Tuning an antibody against a HigA antitoxin

The starting design is an antibody Fv that sits on a HigA family addiction module antitoxin from Gammaproteobacteria, gripping it with heavy-chain loops.

Target: MSVEELHPGVLVRQECLERSGLSVTAGADILGVSRQALSNLLTGKSGISPEMAIRLDLVFGGGAEFWLQHQLRFDLAEARKRSKAIKVRTLNMQQSSHLQSRPIHDNFS

Starting design: VH: QVQLVQSGSELKKPGASVKVSCKASGYIFPLSHMNWVRQAPGQGLEWMGWINASTGKPTYAQGFTGRFVFSLDTSVSTAYLQISSLKAEDTAVYYCARGHHAKIRGKDTYTPLDVWGQGTTVTVSS VL: DIQMTQSPSTLSASVGDRVTITCRASQSISDNLAWYQQKPGKAPKLLIYKASNLESGVPSRFSGSGSGTEFTLTISSLQPDDFATYYCQQYLSLPFTFGQGTKLEIK

Predicted structure:
């Protein structure tokens, strides 16, 4: 499993909290969020919001856009695992084309 | 597994240039700073500075602000050290090493160098 | 800049010995002190961070202590694999600075 396919919370735990020597309680305080909110992110129950991305950038760096792009890639990877269950309809342009093949009646002069 | 793999040893003449590469794998490259550390033959370790892998902004220790240039290619998770106008005194092993920088309660907080490249020996002789 | 001074410069010891290496900072660095082990021809390896925390995979015979300006690295029972050069490093402030190293040699 590539690093890009890990839930963003795994990266926050490993690359931010553990590398900085922060407990979940201390990390939440520094990020300005509740302990439960951070715990939800770390355990994969929630993703990175734009506000959280800014908080992570202000404290740990990396760029808010980086954090959001990682969330995007993770979400797409998860959705692609279920792609056969995603149902769409094909536009039926051939029936429209069939109607276009009607004979043209002459205008009455 | 976090790895830093450096380019091979270089033999150069005074006045030439060299570019050492350090390819990172196994971690999120932009979340770290890539440090460069010099070790002259028989000598200790000397921090040369670092480059922020997110912004590309280098910071150089005093004495390394001239002929030494840090750069990145983020598309391949690689940091570079370029030394121009090589002198015999530049003969050394050059290491890249991973670190981290955070702002915690308004204070700059740094980490030790937890992963090191294998080193690149640059030899400068006439 | 914060100067780091190690002692002794060279230490001769036998397998099984308890050895202690000292590192002194020119000003308080709190606990922002790391210890590295370097064998000839190899990159340094992080042993201890935050003065006393063992890095993952480092044998428990290694320990670190100290705070402020004085720090020690202790090897409780020296093994053949421990003969190397040891460096302390402060990471409180830039520039990061290392001690001059302690070469631990077989007696």
């Amino acid at each position: 499993m590539s690093v890009e396919e890990l839930h963003p919370g795994v990266l926050v735990r490993q690359e931010c909290l553990e590398r900085s020597g922060l407990s979940v309680t201390a990390g939440a305080d520094i990020l300005g969020v509740s302990r439960q909110a951070l715990s939800n992110l770390l355990t994969g129950k929630s993703g990175i919001s734009p506000e959280m991305a800014i908080r992570l950038d202000l404290v740990f760096g990396g760029g808010a856009e980086f954090w959001l792009q990682h969330q995007l890639r993770f979400d797409l990877a998860e959705a692609r695992k279920r792609s056969k269950a995603i149902k769409v309809r094909t536009l039926n342009m051939q029936q429209s084309s069939h109607l276009q093949s009607r004979p043209i009646h002459d205008n009455f002069s | 597994q976090v790895q830093l793999v450096q380019s091979g040893s270089e033999l150069k003449k005074p006045g030439a240039s060299v570019k050492v590469s350090c390819k990172a794998s196994g971690y999120i490259f932009p979340l770290s700073h890539m440090n460069w550390v010099r070790q002259a033959p028989g000598q200790g370790l000397e921090w040369m500075g670092w480059i922020n892998a997110s912004t590309g902004k280098p910071t150089y220790a005093q004495g390394f602000t001239g002929r030494f240039v840090f750069s990145l290619d983020t598309s391949v998770s690689t940091a570079y050290l370029q030394i121009s106008s090589l002198k015999a005194e530049d003969t050394a092993v050059y290491y890249c090493a991973r670190g981290h920088h955070a702002k915690i309660r308004g204070k700059d907080t740094y980490t030790p160098l937890d992963v090191w490249g294998q080193g690149t020996t640059v030899t400068v002789s006439s | 800049d914060i100067q780091m001074t190690q002692s002794p410069s060279t230490l001769s010891a036998s397998v099984g010995d308890r050895v202690t290496i000292t590192c002194r900072a020119s000003q308080s660095i709190s606990d922002n002190l790391a210890w590295y082990q370097q064998k000839p021809g190899k990159a340094p390896k992080l042993l201890i961070y935050k003065a006393s925390n063992l890095e993952s995979g480092v044998p428990s015979r290694f320990s670190g202590s100290g705070s402020g300006t004085e720090f020690t690295l202790t090897i409780s029972s020296l093994q053949p694999d421990d003969f190397a050069t040891y460096y302390c490093q402060q990471y409180l402030s830039l520039p990061f600075t290392f001690g001059q190293g302690t070469k631990l040699e077989i007696k």

HC and LC mark the antibody's heavy and light chains, each numbered sequentially; residues without either label belong to the target. HC Ile28, Pro30 and Leu31 gather around Phe66, HC Ser54 meets Gly62, and CDR-H3 runs past Arg19 and Phe60 to Asp29 and Ile30.

All structures and effects described here come from computer predictions assessed at the interface, not from measurements. Each round is compared with the baseline, the best design so far.

Round 1. Q: HC Gly99 hydrogen-bonds to Arg19 through its backbone, and HC Ile104 rests on Leu22 and Ile30. What do HC G99S and I104M do? A: They are predicted to diminish binding sharply, and no reliable pose emerges. Serine may crowd a tight spot, or methionine may fit poorly.

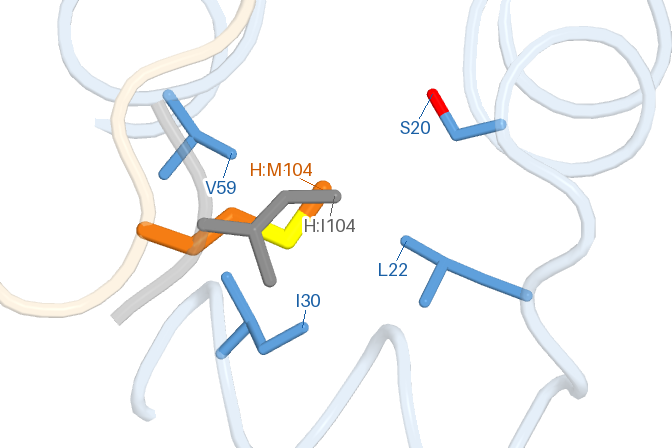
HC I104M near Ser20, Leu22, Ile30 and Val59, with the old side chain gray, the new one orange and target residues blue. In every panel, a dashed line is a polar contact in that particular model; the discussion ignores those that don't recur across predictions.

Round 2. Q: HC Gly26 only grazes Val3. How does HC G26L fare? A: The modelled interaction holds level, so the baseline stays. HC Leu31 picks up Leu11, but the new leucine finds no lasting partner.

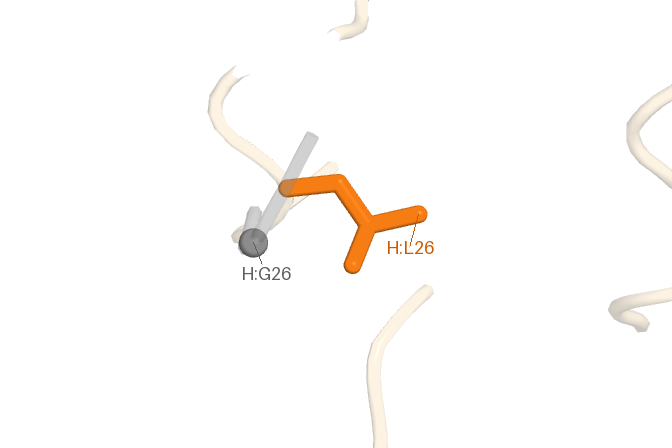
HC G26L, with the old binder laid onto the new pose and no target residue close enough to draw.

Round 3. Q: HC Arg105 forms a salt bridge with Asp29 and leans on Ile30. What happens with HC R105Y? A: It is predicted to boost binding and joins the baseline. Tyrosine hydrogen-bonds to Asp29 and lies against both residues. That pairing of hydroxyl and ring probably outweighs the lost salt bridge and the contacts lost from HC His100 to Phe60 and HC Ile104 to Leu22.

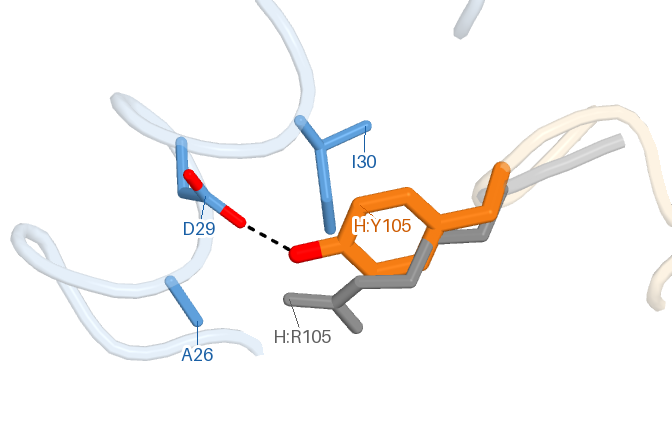
HC R105Y beside Ala26, Asp29 and Ile30.

Round 4. Q: HC Pro30 touches Phe66, HC Tyr105 holds Asp29 and Ile30, and LC Asn53 has no steady partner. What about HC P30T, HC Y105R and LC N53T? A: The modelled interaction gets weaker. The salt bridge returns, but HC Thr30 only brushes Gly62 and Phe66, and LC Thr53 stays uninvolved. Losing either ring could explain it.

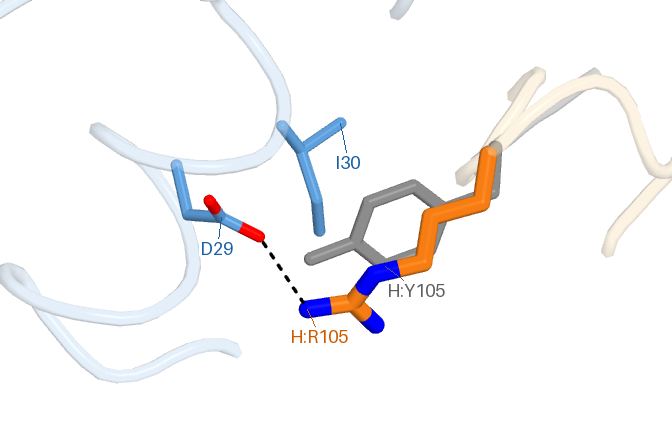
HC Y105R beside Asp29 and Ile30.

Round 5. Q: HC Ala102 sits against Phe60. What does HC A102I do? A: Predicted binding drops. Isoleucine reaches Ser20 as well as Phe60, and HC His100 gains a hydrogen bond to the Phe60 backbone, so the contacts don't explain the loss.

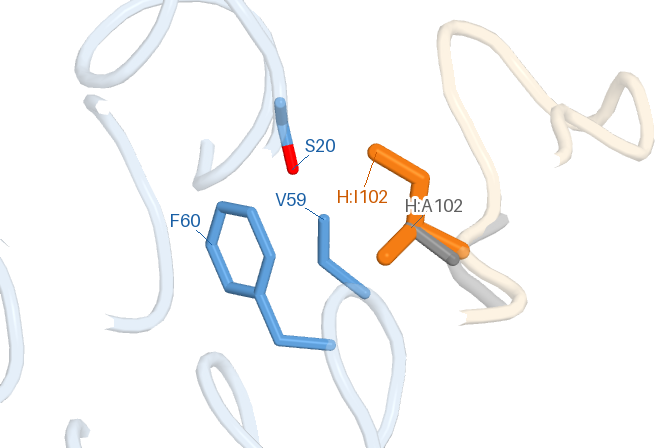
HC A102I near Ser20, Val59 and Phe60.

Round 6. Q: HC Ile28 touches Val3, Leu11, Glu15 and Phe66, HC Lys103 pairs backbones with Val59, and HC Ile104 meets Ile30. How do HC I28L, K103R and I104W fare? A: The modelled interaction gets far weaker, with no dependable pose. Tryptophan's bulk is one suspect, but none of the changes is isolated.

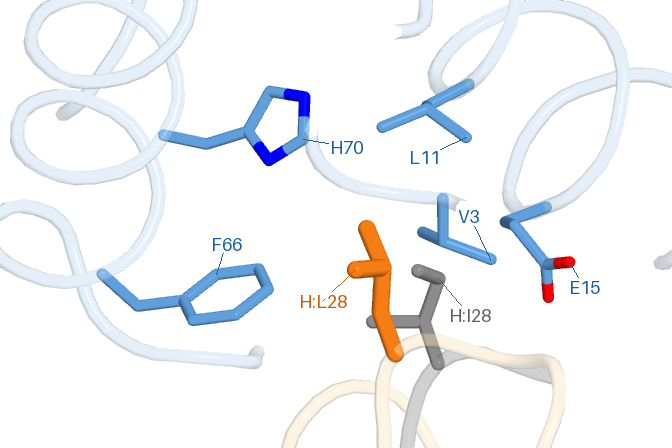
HC I28L among Val3, Leu11, Glu15, Phe66 and His70.

Round 7. Q: HC Tyr27 grazes Glu15, and HC Ser54 hydrogen-bonds to the Gly62 backbone. What follows from HC Y27W and S54H? A: Predicted binding barely moves, and neither is kept. Tryptophan remains peripheral, while histidine preserves the bond and extends to Gly63, apparently an even trade.

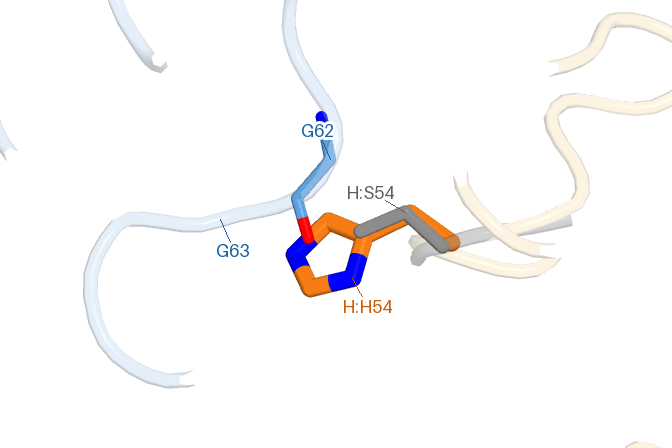
HC S54H beside Gly62 and Gly63.

Round 8. Q: With HC Tyr27 just skimming Glu15, what does HC Y27F do? A: The modelled interaction is essentially unchanged, as is the baseline. Phenylalanine makes no steady contact, suggesting that the hydroxyl contributes little.

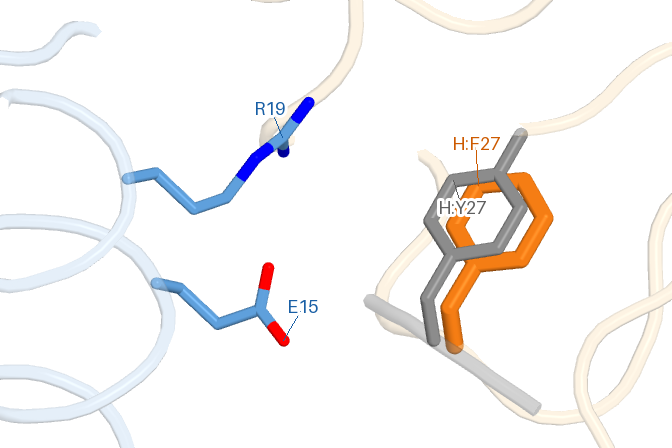
HC Y27F near Glu15 and Arg19.

Round 9. Q: HC Leu31 lies on Glu15, Phe66 and Trp67, HC His101 brushes Phe60, and HC Thr111 brushes Arg19. What about HC L31V, H101K and T111L? A: The modelled interaction gets stronger, and all three carry forward. HC Val31 keeps both aromatic partners and adds a backbone hydrogen bond to Arg19, HC Leu111 settles against Arg19, and HC Lys101 stays marginal. Nearby, HC Arg98 forms a salt bridge with Glu15 and HC His100 bonds to the Phe60 backbone. A snugger fit around Arg19, whose long side chain offers nonpolar surface, may be responsible.

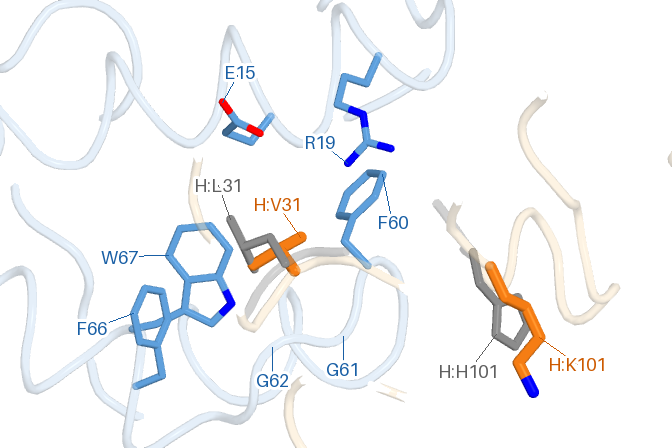
HC L31V and H101K near Glu15, Arg19, Phe60, Phe66 and Trp67.

Round 10. Q: HC Ser54 rests on Gly62, and HC His100 bonds to the Phe60 backbone. What happens with HC S54G and H100S? A: They are predicted to diminish binding. Both contacts disappear, as does the bond from HC Val31 to Arg19. The smaller residues probably cannot span the gap.

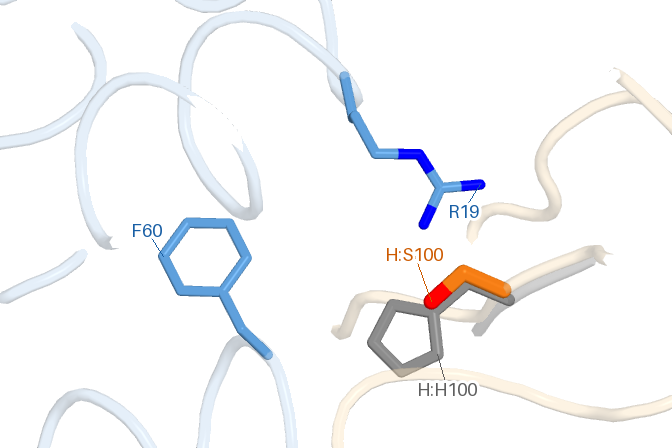
HC H100S near Arg19 and Phe60.

Round 11. Q: HC Ile28 touches Leu11, Glu15, Phe66 and Trp67, HC Arg98 pairs with Glu15, and HC Tyr105 holds Asp29 and Ile30. How do HC I28F, R98Q and Y105M fare? A: Predicted binding falls steeply, and the pose becomes uncertain. Added bulk, a lost charge and a missing hydroxyl are all plausible causes.

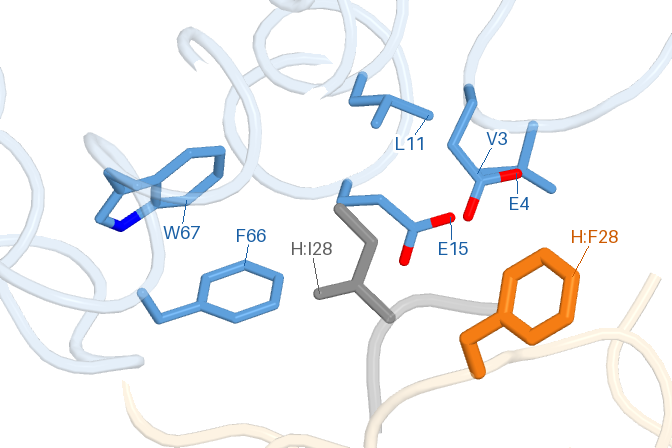
HC I28F near Val3, Leu11, Glu15, Phe66 and Trp67, with the variant laid onto the earlier pose.

Round 12. Q: HC Ser54 meets Gly62, while HC Lys101 hardly reaches Phe60. What do HC S54Q and K101W do? A: The modelled interaction gets much weaker. Glutamine adds Gly63 and tryptophan merely skims Val59 and Phe60, while HC Val31 and His100 lose their hydrogen bonds. The larger side chains may nudge the loops out of position.

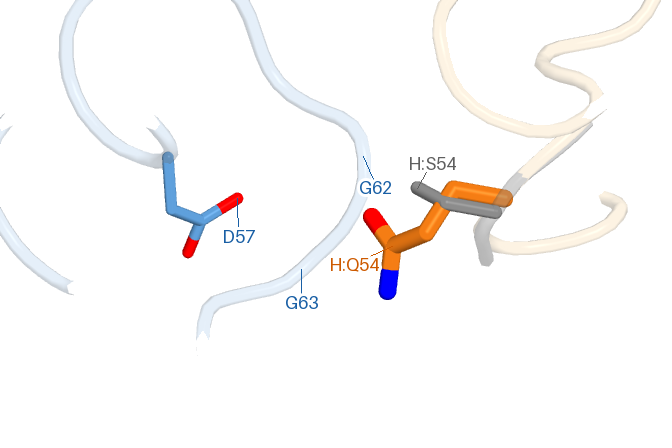
HC S54Q near Asp57, Gly62 and Gly63.

Round 13. Q: HC Lys103 binds Val59 backbone to backbone. What comes of HC K103G? A: It is predicted to diminish binding greatly. The hydrogen bond survives, so the contacts offer no explanation. Glycine may leave the loop too flexible, or the lysine's charge may matter.

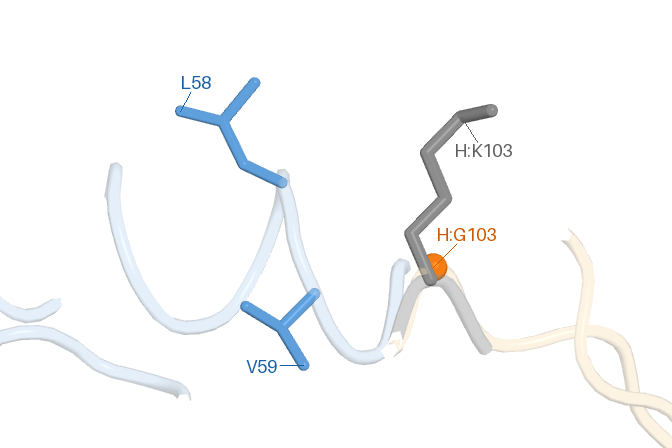
HC K103G beside Leu58 and Val59.

Round 14. Q: HC Pro30 touches Gly62 and Phe66, HC His100 bonds to Phe60, and HC Tyr105 holds Asp29 and Ile30. What about HC P30T, H100S and Y105R? A: The modelled interaction weakens dramatically. Threonine hydrogen-bonds to Gly62 but leaves Phe66, serine loses Phe60, and arginine retains only Ile30. The new bonds seemingly cannot cover those losses.

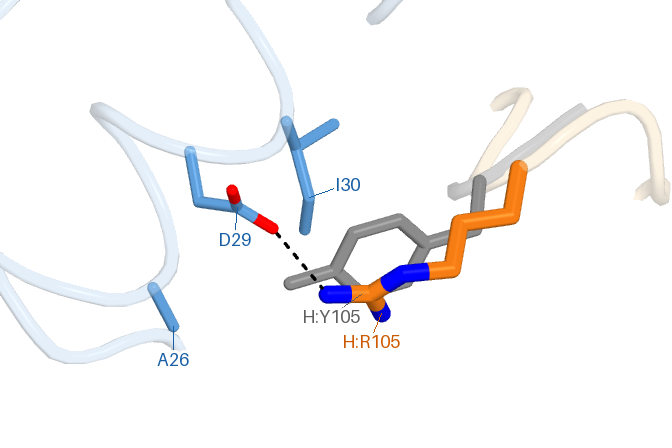
HC Y105R near Ala26, Asp29 and Ile30.

Round 15. Q: HC Val31 lies against Phe66 and Trp67, its backbone bonded to Arg19. How does HC V31Q fare? A: Predicted binding declines. Glutamine trades those contacts for a hydrogen bond to the Phe60 backbone and contact with Gly62. The aromatic patch likely prefers a nonpolar partner.

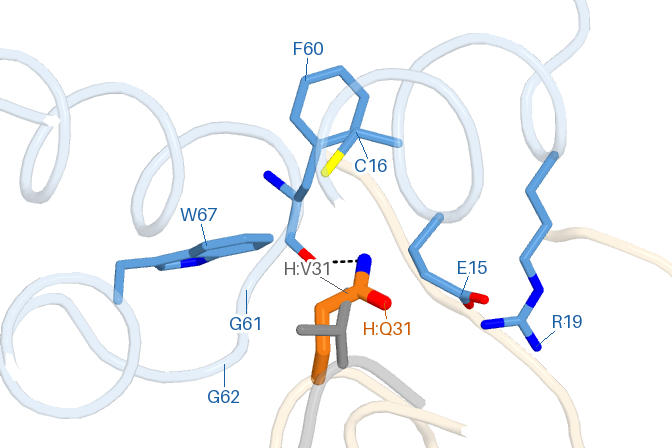
HC V31Q among Glu15, Arg19, Phe60, Gly62 and Trp67.

Round 16. Q: HC Ile28 touches Leu11, Glu15, Phe66 and Trp67, and HC Ala102 grazes Ser20, Val59 and Phe60. What do HC I28S and A102I do? A: Together they are predicted to boost binding, and both enter the baseline. HC Ser28 stays on Glu15 and Phe66 and gains a backbone hydrogen bond to Glu15, though HC Arg98 loses its salt bridge. HC Ile102 presses on Phe60. Since A102I alone set back an earlier baseline, either serine drives the gain or isoleucine suits its new surroundings.

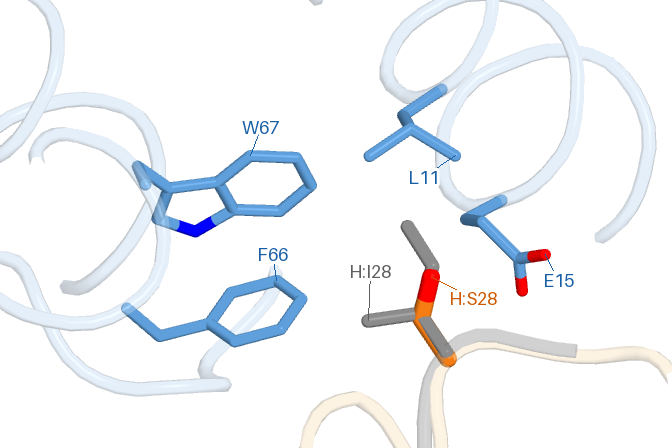
HC I28S near Leu11, Glu15, Phe66 and Trp67.

Round 17. Q: HC Val31 meets Arg19, Phe66 and Trp67, HC Tyr105 holds Asp29 and Ile30, and HC Leu111 rests on Arg19. What happens with HC V31L, Y105R and L111T? A: The modelled interaction gets weaker. HC Leu31 keeps valine's contacts and adds Glu15, but arginine leaves Ile30 while pairing with Asp29, and threonine scarcely reaches Arg19. Lost packing at those two sites is a likely cause.

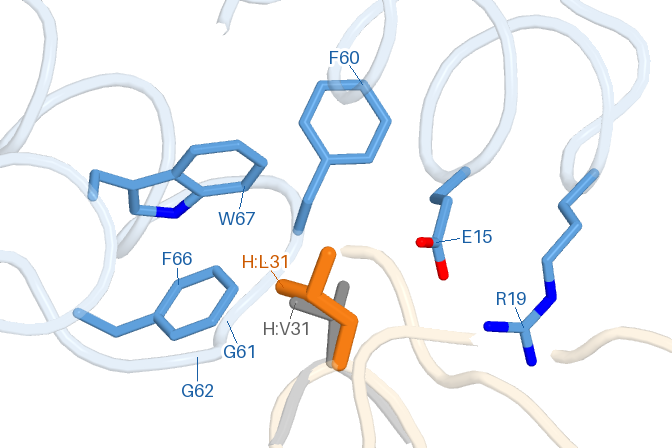
HC V31L near Glu15, Arg19, Phe66 and Trp67.

The best design overall comes from round 16 and carries HC I28S, L31V, H101K, A102I, R105Y and T111L. It has a confidently modelled interface and is predicted to bind far better than the start.

Final design: VH: QVQLVQSGSELKKPGASVKVSCKASGYSFPVSHMNWVRQAPGQGLEWMGWINASTGKPTYAQGFTGRFVFSLDTSVSTAYLQISSLKAEDTAVYYCARGHKIKIYGKDTYLPLDVWGQGTTVTVSS VL: DIQMTQSPSTLSASVGDRVTITCRASQSISDNLAWYQQKPGKAPKLLIYKASNLESGVPSRFSGSGSGTEFTLTISSLQPDDFATYYCQQYLSLPFTFGQGTKLEIK

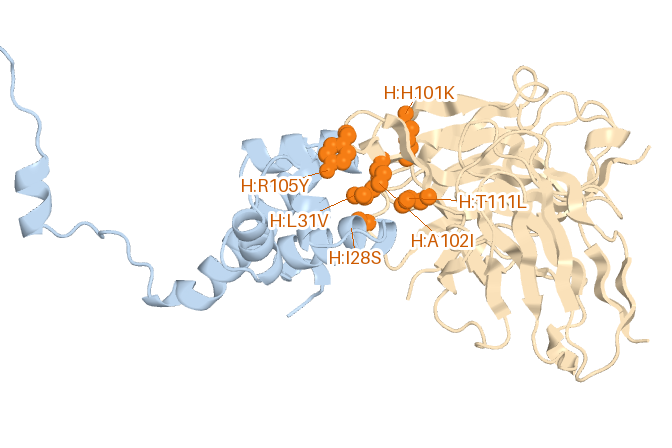
The final complex, target pale blue and binder pale orange, with side chains that differ from the start as orange spheres.

So what does this target want? The predictions favor compact nonpolar residues, HC Pro30 and Val31, against the Phe66 and Trp67 patch, with a small HC Ser28 beside Glu15. Arg19 takes backbone hydrogen bonds from HC Val31 and Gly99 and packing from HC Arg98 and Leu111. Along Val59 and Phe60, the favored set is HC His100 for hydrogen bonding, Ile102 for packing and Lys103 for backbone pairing, with HC Ser54 on nearby Gly62. At Asp29 and Ile30, tyrosine is preferred to arginine at HC 105, next to a nonpolar HC Ile104. Several of these preferences rest on combined changes.

The predictions argue against glycine at HC 103 and glutamine at HC 31. They also suggest caution about shrinking HC His100 or replacing HC Ile104, though those were only changed in combination. The changes tried at HC 26 and 27 offer little either way.